Biochemist: The target is a DUF2849 domain-containing protein from Alphaproteobacteria: MALKIITANKVKNGAVVYLSAEKWSERINDSAVSSSEKEEKKLEEKAKKSVETQVVIDPYLIEVIQKNGNIVPTRYRELIRAKGPTTDPKLKKNN

The starting antibody Fv, with heavy (HC) and light (LC) chains each numbered sequentially, is: VH: EVQLVESGGGLVQPGGSLRLSCATSGYFSSRDIMHWMRQAPGKGLEWVAGIFPDNGRTSYADSVKGRFTISVDKSKNTLYLQMNSLRAEDTAVYYCARERLGFLTGGGPLSGVWGQGTLVTVSS VL: DIQMTQSPSSLSASVGDRVTITCRASQDISRYLNWYQQKPGKAPKLLIYYASRLQSGVPSRFSGSGSGTDYTLTISSLQPEDFATYYCQQDRYPQLTFGAGTKVEIK

Predicted structure:
Amino acid sequence: MALKIITANKVKNGAVVYLSAEKWSERINDSAVSSSEKEEKKLEEKAKKSVETQVVIDPYLIEVIQKNGNIVPTRYRELIRAKGPTTDPKLKKNN
Amino acid sequence: EVQLVESGGGLVQPGGSLRLSCATSGYFSSRDIMHWMRQAPGKGLEWVAGIFPDNGRTSYADSVKGRFTISVDKSKNTLYLQMNSLRAEDTAVYYCARERLGFLTGGGPLSGVWGQGTLVTVSS
Amino acid sequence: DIQMTQSPSSLSASVGDRVTITCRASQDISRYLNWYQQKPGKAPKLLIYYASRLQSGVPSRFSGSGSGTDYTLTISSLQPEDFATYYCQQDRYPQLTFGAGTKVEIK
């Protein structure tokens, strides 16, 4: 089973966030990592509760690898989603 | 069922510009990625550009980078492709497509929704 | 860019035949491979995503397999409506790339 984490968008500001053990963080390295279907289901249950309490919207699982102590998405599209080039002037940041 | 309708295609000389539109019948979601694809007559499919409507993050094929600009207008539920410095090799049917990730999916299926296409012909 | 090599470029088969189409990526795409069907004059339709997951509404005679660089689309019992061109497409990298297509003709 591949390593997976949950990402979503914050209801309050639309920021890309990742589910950590107890809360949502903008830092991918804070993510709770699932390595089994049982762990995936536990993370999904926490994400569903966060949707129900209107903390986040649109949670979904993404596949990752761990490299040199960092969590890195296997799909580069997820990096672009969080910090890539943007047409929105308010979101223009490095990388 | 959501529908995507492209418009703005036509005949244009090399070096010219066109702006394509893709009207959607539904609202953009934070789970959406919008794409432009193209297919030259008698040829295969080629990806052109993508955008996350919620935050405006974009990506482009190398063949169009610097010449084409993808954008959205969320208030009009419309995706755009601004095409500048057009070349004969840009001649194609242009499709818009929506990728909407499923709720809490383990790899998120592509929604599979494509428009009917609009023809762009770049010829002198 | 990741090159996607599809084979065969075309094939001719009878209704009821098992059809196999292959797709090879120039480097590992970690099962981020989709299969599309396109009929003449129509937009492409997604059949398979993540190498082997069947899109909703797609008949179960379609299946996908593979990992790493090598992937296969199988039609277990070809039907008259399966006359079309089939494309593989990788989406591991932001520069999405398609195979050149396989045209399936029904005898």

Structural biologist: Every structure here, and every gain, loss or tie, is computed rather than measured.

Biochemist: What happens with HC E99W and HC F103W?

Structural biologist: Computed binding goes down. In the starting design, HC E99 forms a salt bridge with target R77, and HC F103 packs against target K48 and P59. Tryptophan cannot supply that negative charge, but no reliable pose emerges to show which mutation hurts.

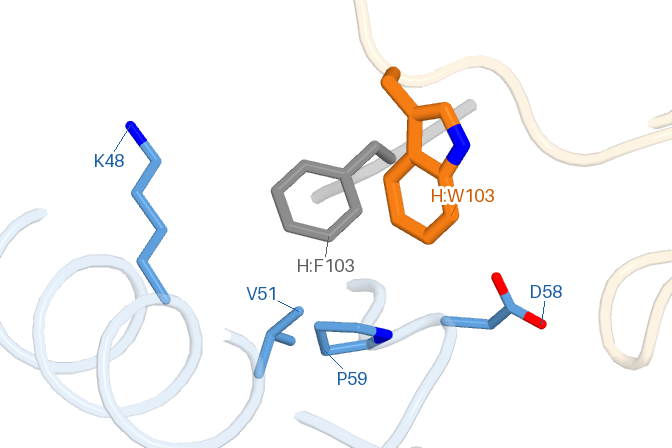
HC F103W overlaid on the earlier pose near target K48 and P59, with the old side chain gray, the new orange and the target blue. These views use one predicted model apiece and draw its polar contacts as dashes; the description keeps to bonds found in a majority of the models.

Biochemist: And HC I33L with HC F52N?

Structural biologist: The modelled interaction gets weaker, and the binder's placement becomes uncertain. Both original residues rest against target R77, with HC F52 also covering target R81. Asparagine probably offers those long arginine side chains less surface than a ring does.

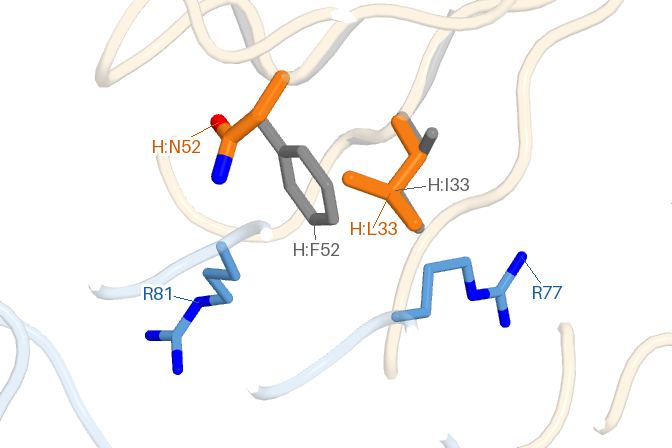
HC F52N and I33L overlaid on the earlier pose, beside target R77 and R81.

Biochemist: How about HC T58V and LC D91A?

Structural biologist: Computed binding holds steady. HC V58 keeps the backbone hydrogen bond to target P85 and adds packing there, while HC G56 loses a bond to target T87. LC A91 retains its backbone bond to target R75 but gives up the salt bridge. The starting sequence remains the working design.

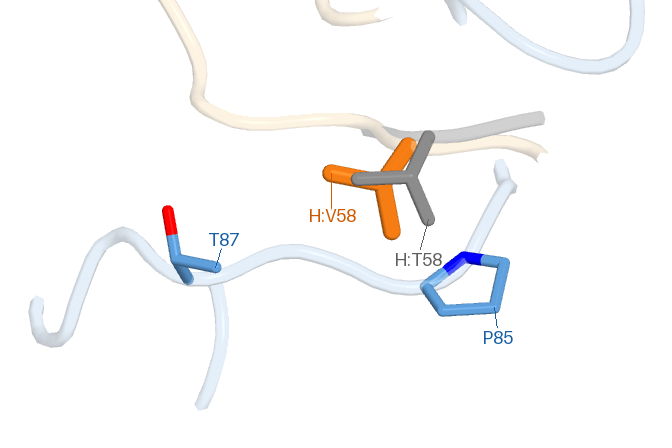
HC T58V near target P85 and T87.

Biochemist: What about HC F103I with LC Y50Q?

Structural biologist: The modelled interaction is about the same. The HC 103 packing on target K48 and P59 disappears, as does the LC 50 hydrogen bond to target E63. Neither seems essential.

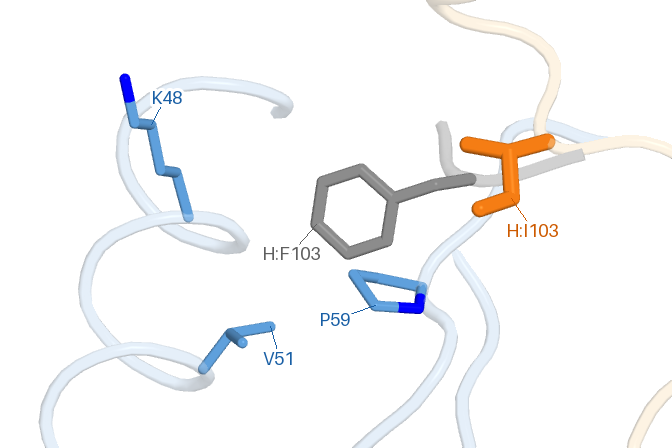
HC F103I with target K48, V51 and P59.

Biochemist: Suppose we take HC H35R and LC Y93W.

Structural biologist: There is no real change in computed binding. LC W93 lies against target Y76 as the tyrosine does. HC H35 only grazes target R77, and its replacement puts a positive charge near target R75, with no evident net cost.

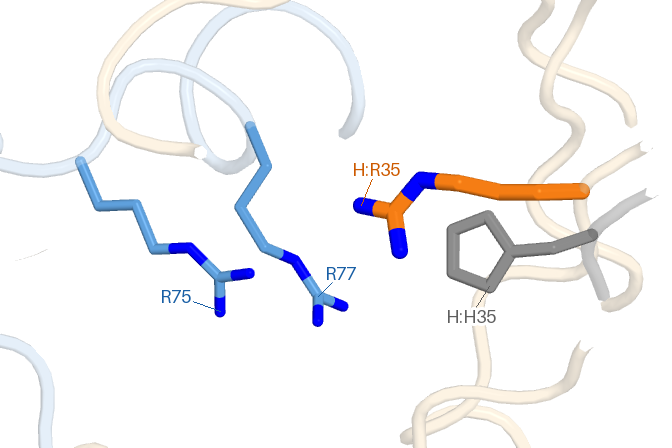
HC H35R near target R75 and R77.

Biochemist: What do HC S30A and HC F103M do?

Structural biologist: They leave the modelled interaction level. HC 30 trades its side-chain hydrogen bond to target D58 for a backbone bond and packing. HC M103 merely brushes target P59, again suggesting that the ring is dispensable. The bond from HC G56 to target T87 also drops out.

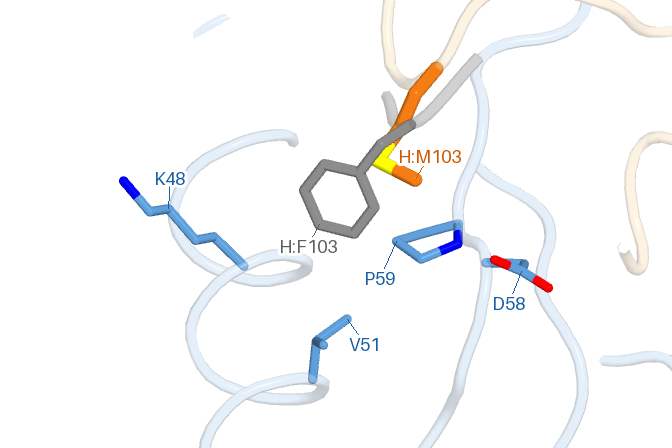
HC F103M with target K48, V51, D58 and P59.

Biochemist: And HC N55H together with LC Y32F?

Structural biologist: Computed binding stays about where it is. HC H55 keeps the backbone bond to target T86 and exchanges a hydrogen bond to target R81's backbone for packing on target L91. Lacking a hydroxyl, LC F32 loses the bonds to target E63 and T74, but still packs on target T74 and R75.

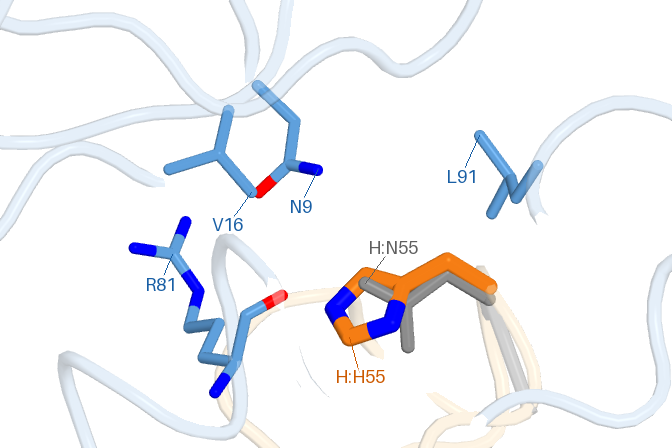
HC N55H among target N9, V16, R81 and L91.

Biochemist: How does HC F103Y fare with LC Y93L?

Structural biologist: The modelled interaction weakens, with no dependable pose. In the working design, these positions pack on target K48 and P59 and on target Y76, respectively. LC 93 tolerates tryptophan, so it may prefer an aromatic ring, but an enlarged HC 103 could also be responsible.

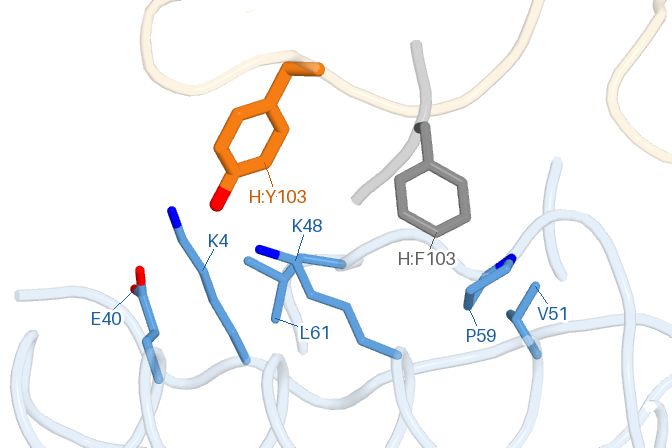
HC F103Y overlaid on the earlier pose, near target K48, P59 and L61.

Biochemist: What of HC F52S and HC T105L?

Structural biologist: Down goes computed binding, and the arrangement is unresolved. HC T105 has only a glancing contact with target L61, whereas HC F52 covers target R77 and R81. As with asparagine, I suspect the missing ring, though neither substitution appears alone.

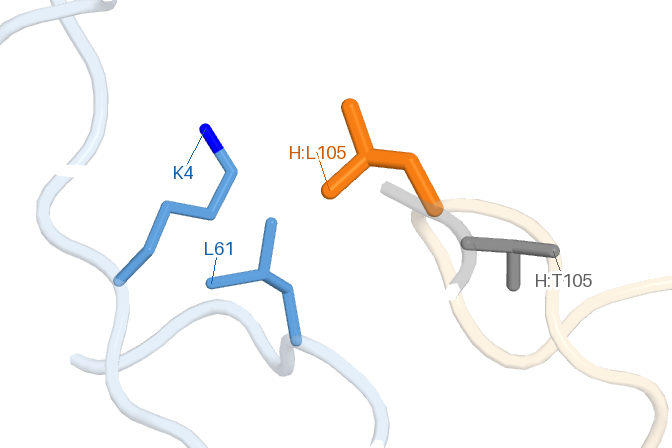
HC T105L near target K4 and L61.

Biochemist: Next, HC I33V and HC R57D?

Structural biologist: This candidate has a weaker modelled interaction and no trustworthy pose. HC R57 lies along target I80, R81, K83, G84 and T86, hydrogen bonding to the backbone of target A82 and G84. Aspartate has neither that reach nor those donors. Valine might also trim the HC 33 contact with target R77.

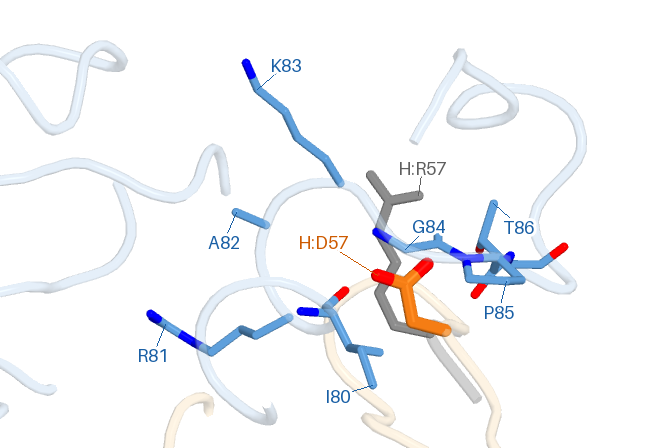
HC R57D overlaid on the earlier pose, along target I80 through T86.

Biochemist: What follows from HC R31E and LC P94G?

Structural biologist: Computed binding falls, and the complex cannot be placed with confidence. Glutamate would turn the HC R31 salt bridge with target D58 into a meeting of like charges. Glycine removes the ring that packs on target Y76 and I80. Either could explain it.

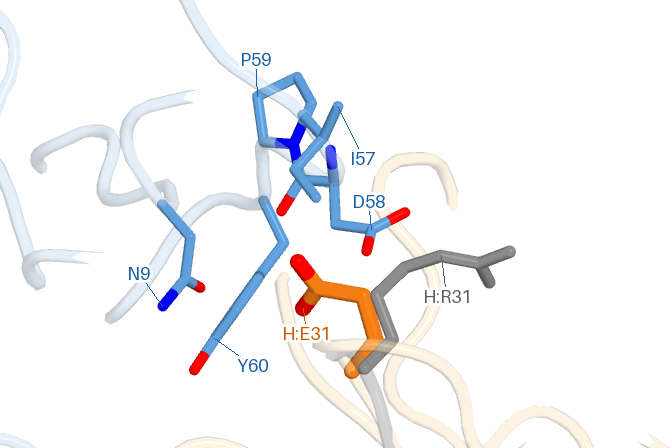
HC R31E overlaid on the earlier pose, near target D58, P59 and Y60.

Biochemist: And HC E99G plus HC L101F?

Structural biologist: The modelled interaction gets weaker, leaving the pose in doubt. Glycine cannot keep the salt bridge to target R77, and phenylalanine may fit differently where leucine meets target Y60. Both candidates lacking HC E99 lose ground, hinting that its charge matters.

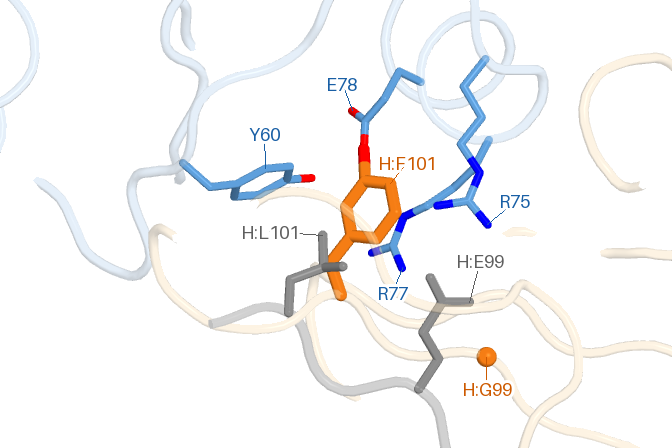
HC L101F and E99G with target Y60, R75, R77 and E78.

Biochemist: What if LC Y32F comes with LC R53F?

Structural biologist: Computed binding drops, without a credible pose. LC R53 sits near the like charge of target K4, so replacing it looks helpful on paper. LC Y32F is tolerated in its earlier pairing, which casts suspicion on LC R53F or the combination, but the contacts don't explain it.

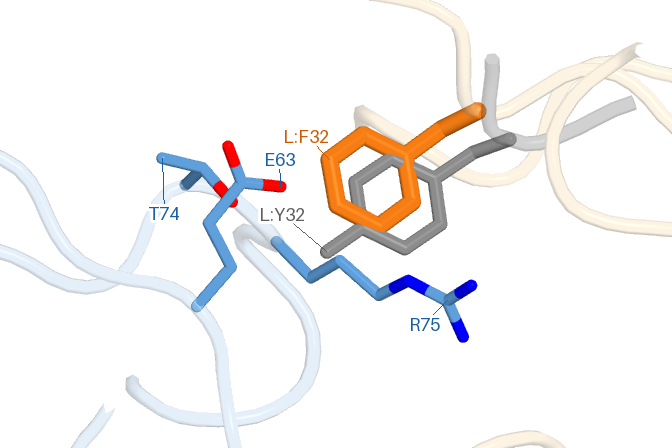
LC Y32F beside target E63, T74 and R75.

Biochemist: How about HC R57Y and LC Y32D?

Structural biologist: The result is a weaker modelled interaction and an unsettled pose. Tyrosine is unlikely to reproduce the HC R57 bonds to the target backbone. Aspartate at LC 32 removes the ring against target T74 and R75 and could repel target E63.

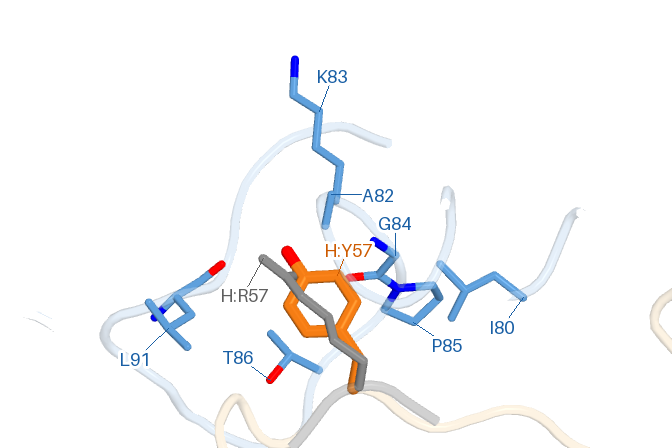
HC R57Y overlaid on the earlier pose, near target I80, A82, G84 and T86.

Biochemist: What do HC D54S and LC P94L give?

Structural biologist: Computed binding goes up, and this becomes the working design. LC 94 keeps its packing on target I80 and shifts from target Y76 to R77, plausibly through leucine's longer reach. HC 54 only skims target N9 before and after. Meanwhile, HC F103 leaves target P59 for K4 and E63 and gains a backbone bond with target L61. The HC R31 salt bridge and HC R57 packing on target I80 are lost. With so much shifting, neither mutation gets sole credit.

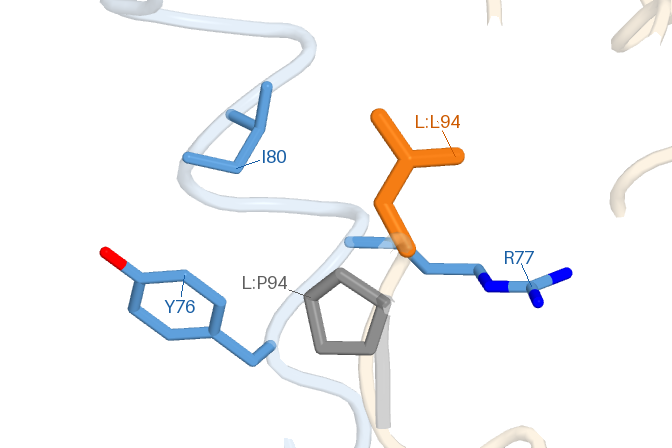
LC P94L with target Y76, R77 and I80.

Biochemist: From there, HC F103D and HC S111I?

Structural biologist: The modelled interaction gets stronger, so both carry forward. HC D103 gives up the packing on target K4 and E63 but keeps the backbone bond with target L61. HC L104 gains packing on target I6 and E44, and HC S30 on target N9. HC 111 makes no lasting target contact either way. Perhaps the HC CDR3 loop settles better, though the mutations' shares are unknown.

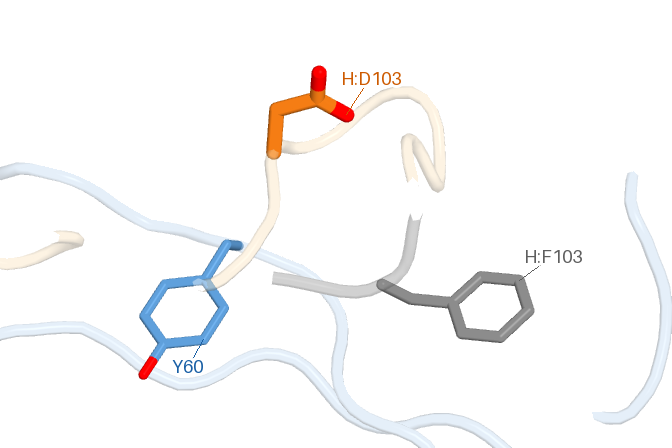
HC F103D near target Y60, with the old binder overlaid on the new pose.

Biochemist: And HC S30G with LC Q95P?

Structural biologist: Computed binding rises, giving a new working design. HC G30 keeps only its backbone bond to target D58, losing serine's side-chain bond and packing. LC 95 has no persistent target contact, but proline may reshape its loop: LC D91 gains a salt bridge to target R77, LC R92 packs on target T74, and LC L94 reaches target Y76. Hydrogen bonds from HC S29, LC Y32 and LC Y93 are lost, so the cause is uncertain.

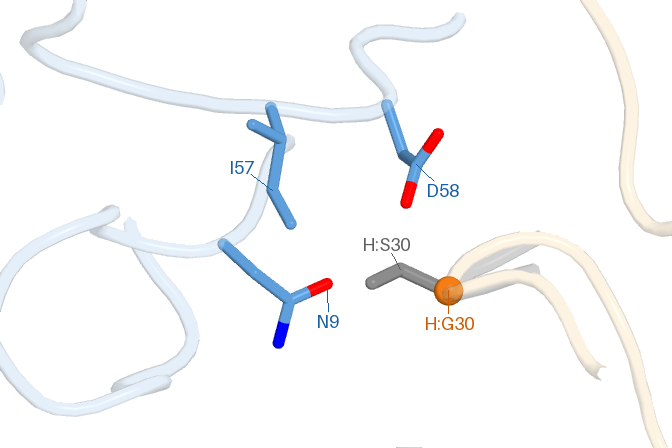
HC S30G near target N9, I57 and D58.

Biochemist: What about HC F52L and HC S54D?

Structural biologist: The modelled interaction gets much weaker. HC L52 still packs on target I80 and R81 but loses target R77, while the restored HC D54 hydrogen bonds to target N9. New contacts form with target Y76 and I80, yet the backbone bonds from HC G30 to target D58 and HC D103 to target L61 vanish, along with HC L104 packing on target I6. Losing the ring may shift the whole fit, though the aspartate could contribute.

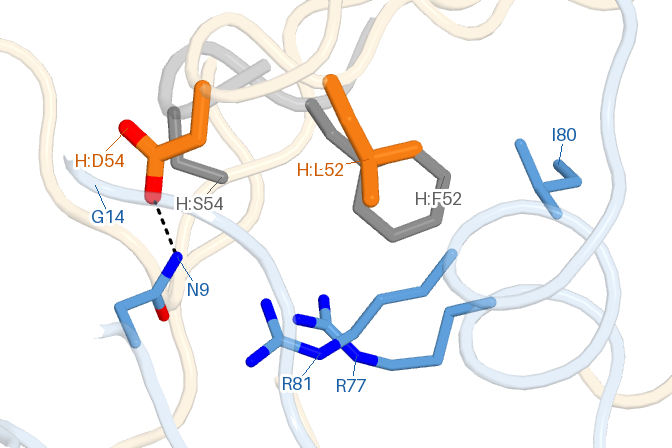
HC F52L and S54D with target N9, G14, R77, I80 and R81.

Biochemist: Which design comes out best overall?

Structural biologist: The one carrying HC S30G, D54S, F103D and S111I with LC P94L and Q95P. Its predicted binding is far stronger than the start's, and its interface is confidently modelled. The sequence is: VH: EVQLVESGGGLVQPGGSLRLSCATSGYFSGRDIMHWMRQAPGKGLEWVAGIFPSNGRTSYADSVKGRFTISVDKSKNTLYLQMNSLRAEDTAVYYCARERLGDLTGGGPLIGVWGQGTLVTVSS VL: DIQMTQSPSSLSASVGDRVTITCRASQDISRYLNWYQQKPGKAPKLLIYYASRLQSGVPSRFSGSGSGTDYTLTISSLQPEDFATYYCQQDRYLPLTFGAGTKVEIK

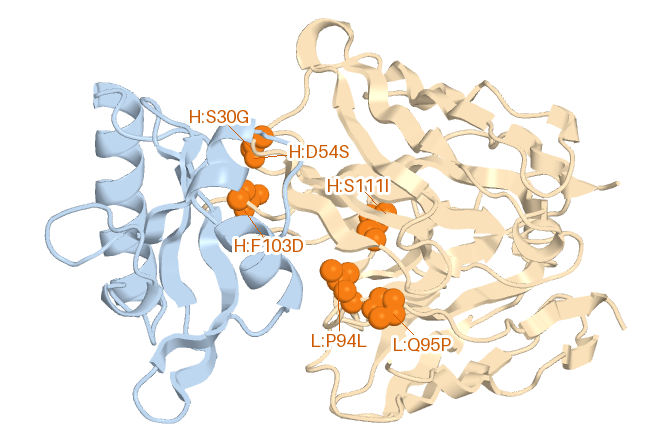
The final complex, with the target pale blue, the binder pale orange and the changed side chains as orange spheres.

Biochemist: So what does this target want from a binder?

Structural biologist: The predictions favor acidic side chains facing target R75 and R77, supplied by HC E99 and LC D91, although the latter is dispensable early on. They favor an aromatic HC 52 against target R77, I80 and R81, with HC I33 alongside, and a long hydrogen-bond donor, HC R57, along the target's 80–86 stretch. Leucines suit HC 101 against target Y60, HC 104 against the patch around target I6, K48 and P59, and LC 94 against target Y76. LC 32 appears to want a ring against target T74 and R75.

At HC 30 and 103, backbone bonds to target D58 and L61 seem to matter more than side-chain bulk. The predictions lean against shrinking HC 52, replacing HC R57 or E99, enlarging the HC 103 ring, or putting an acid at HC 31 beside target D58. Since every candidate pairs two mutations, each single-position preference remains an inference.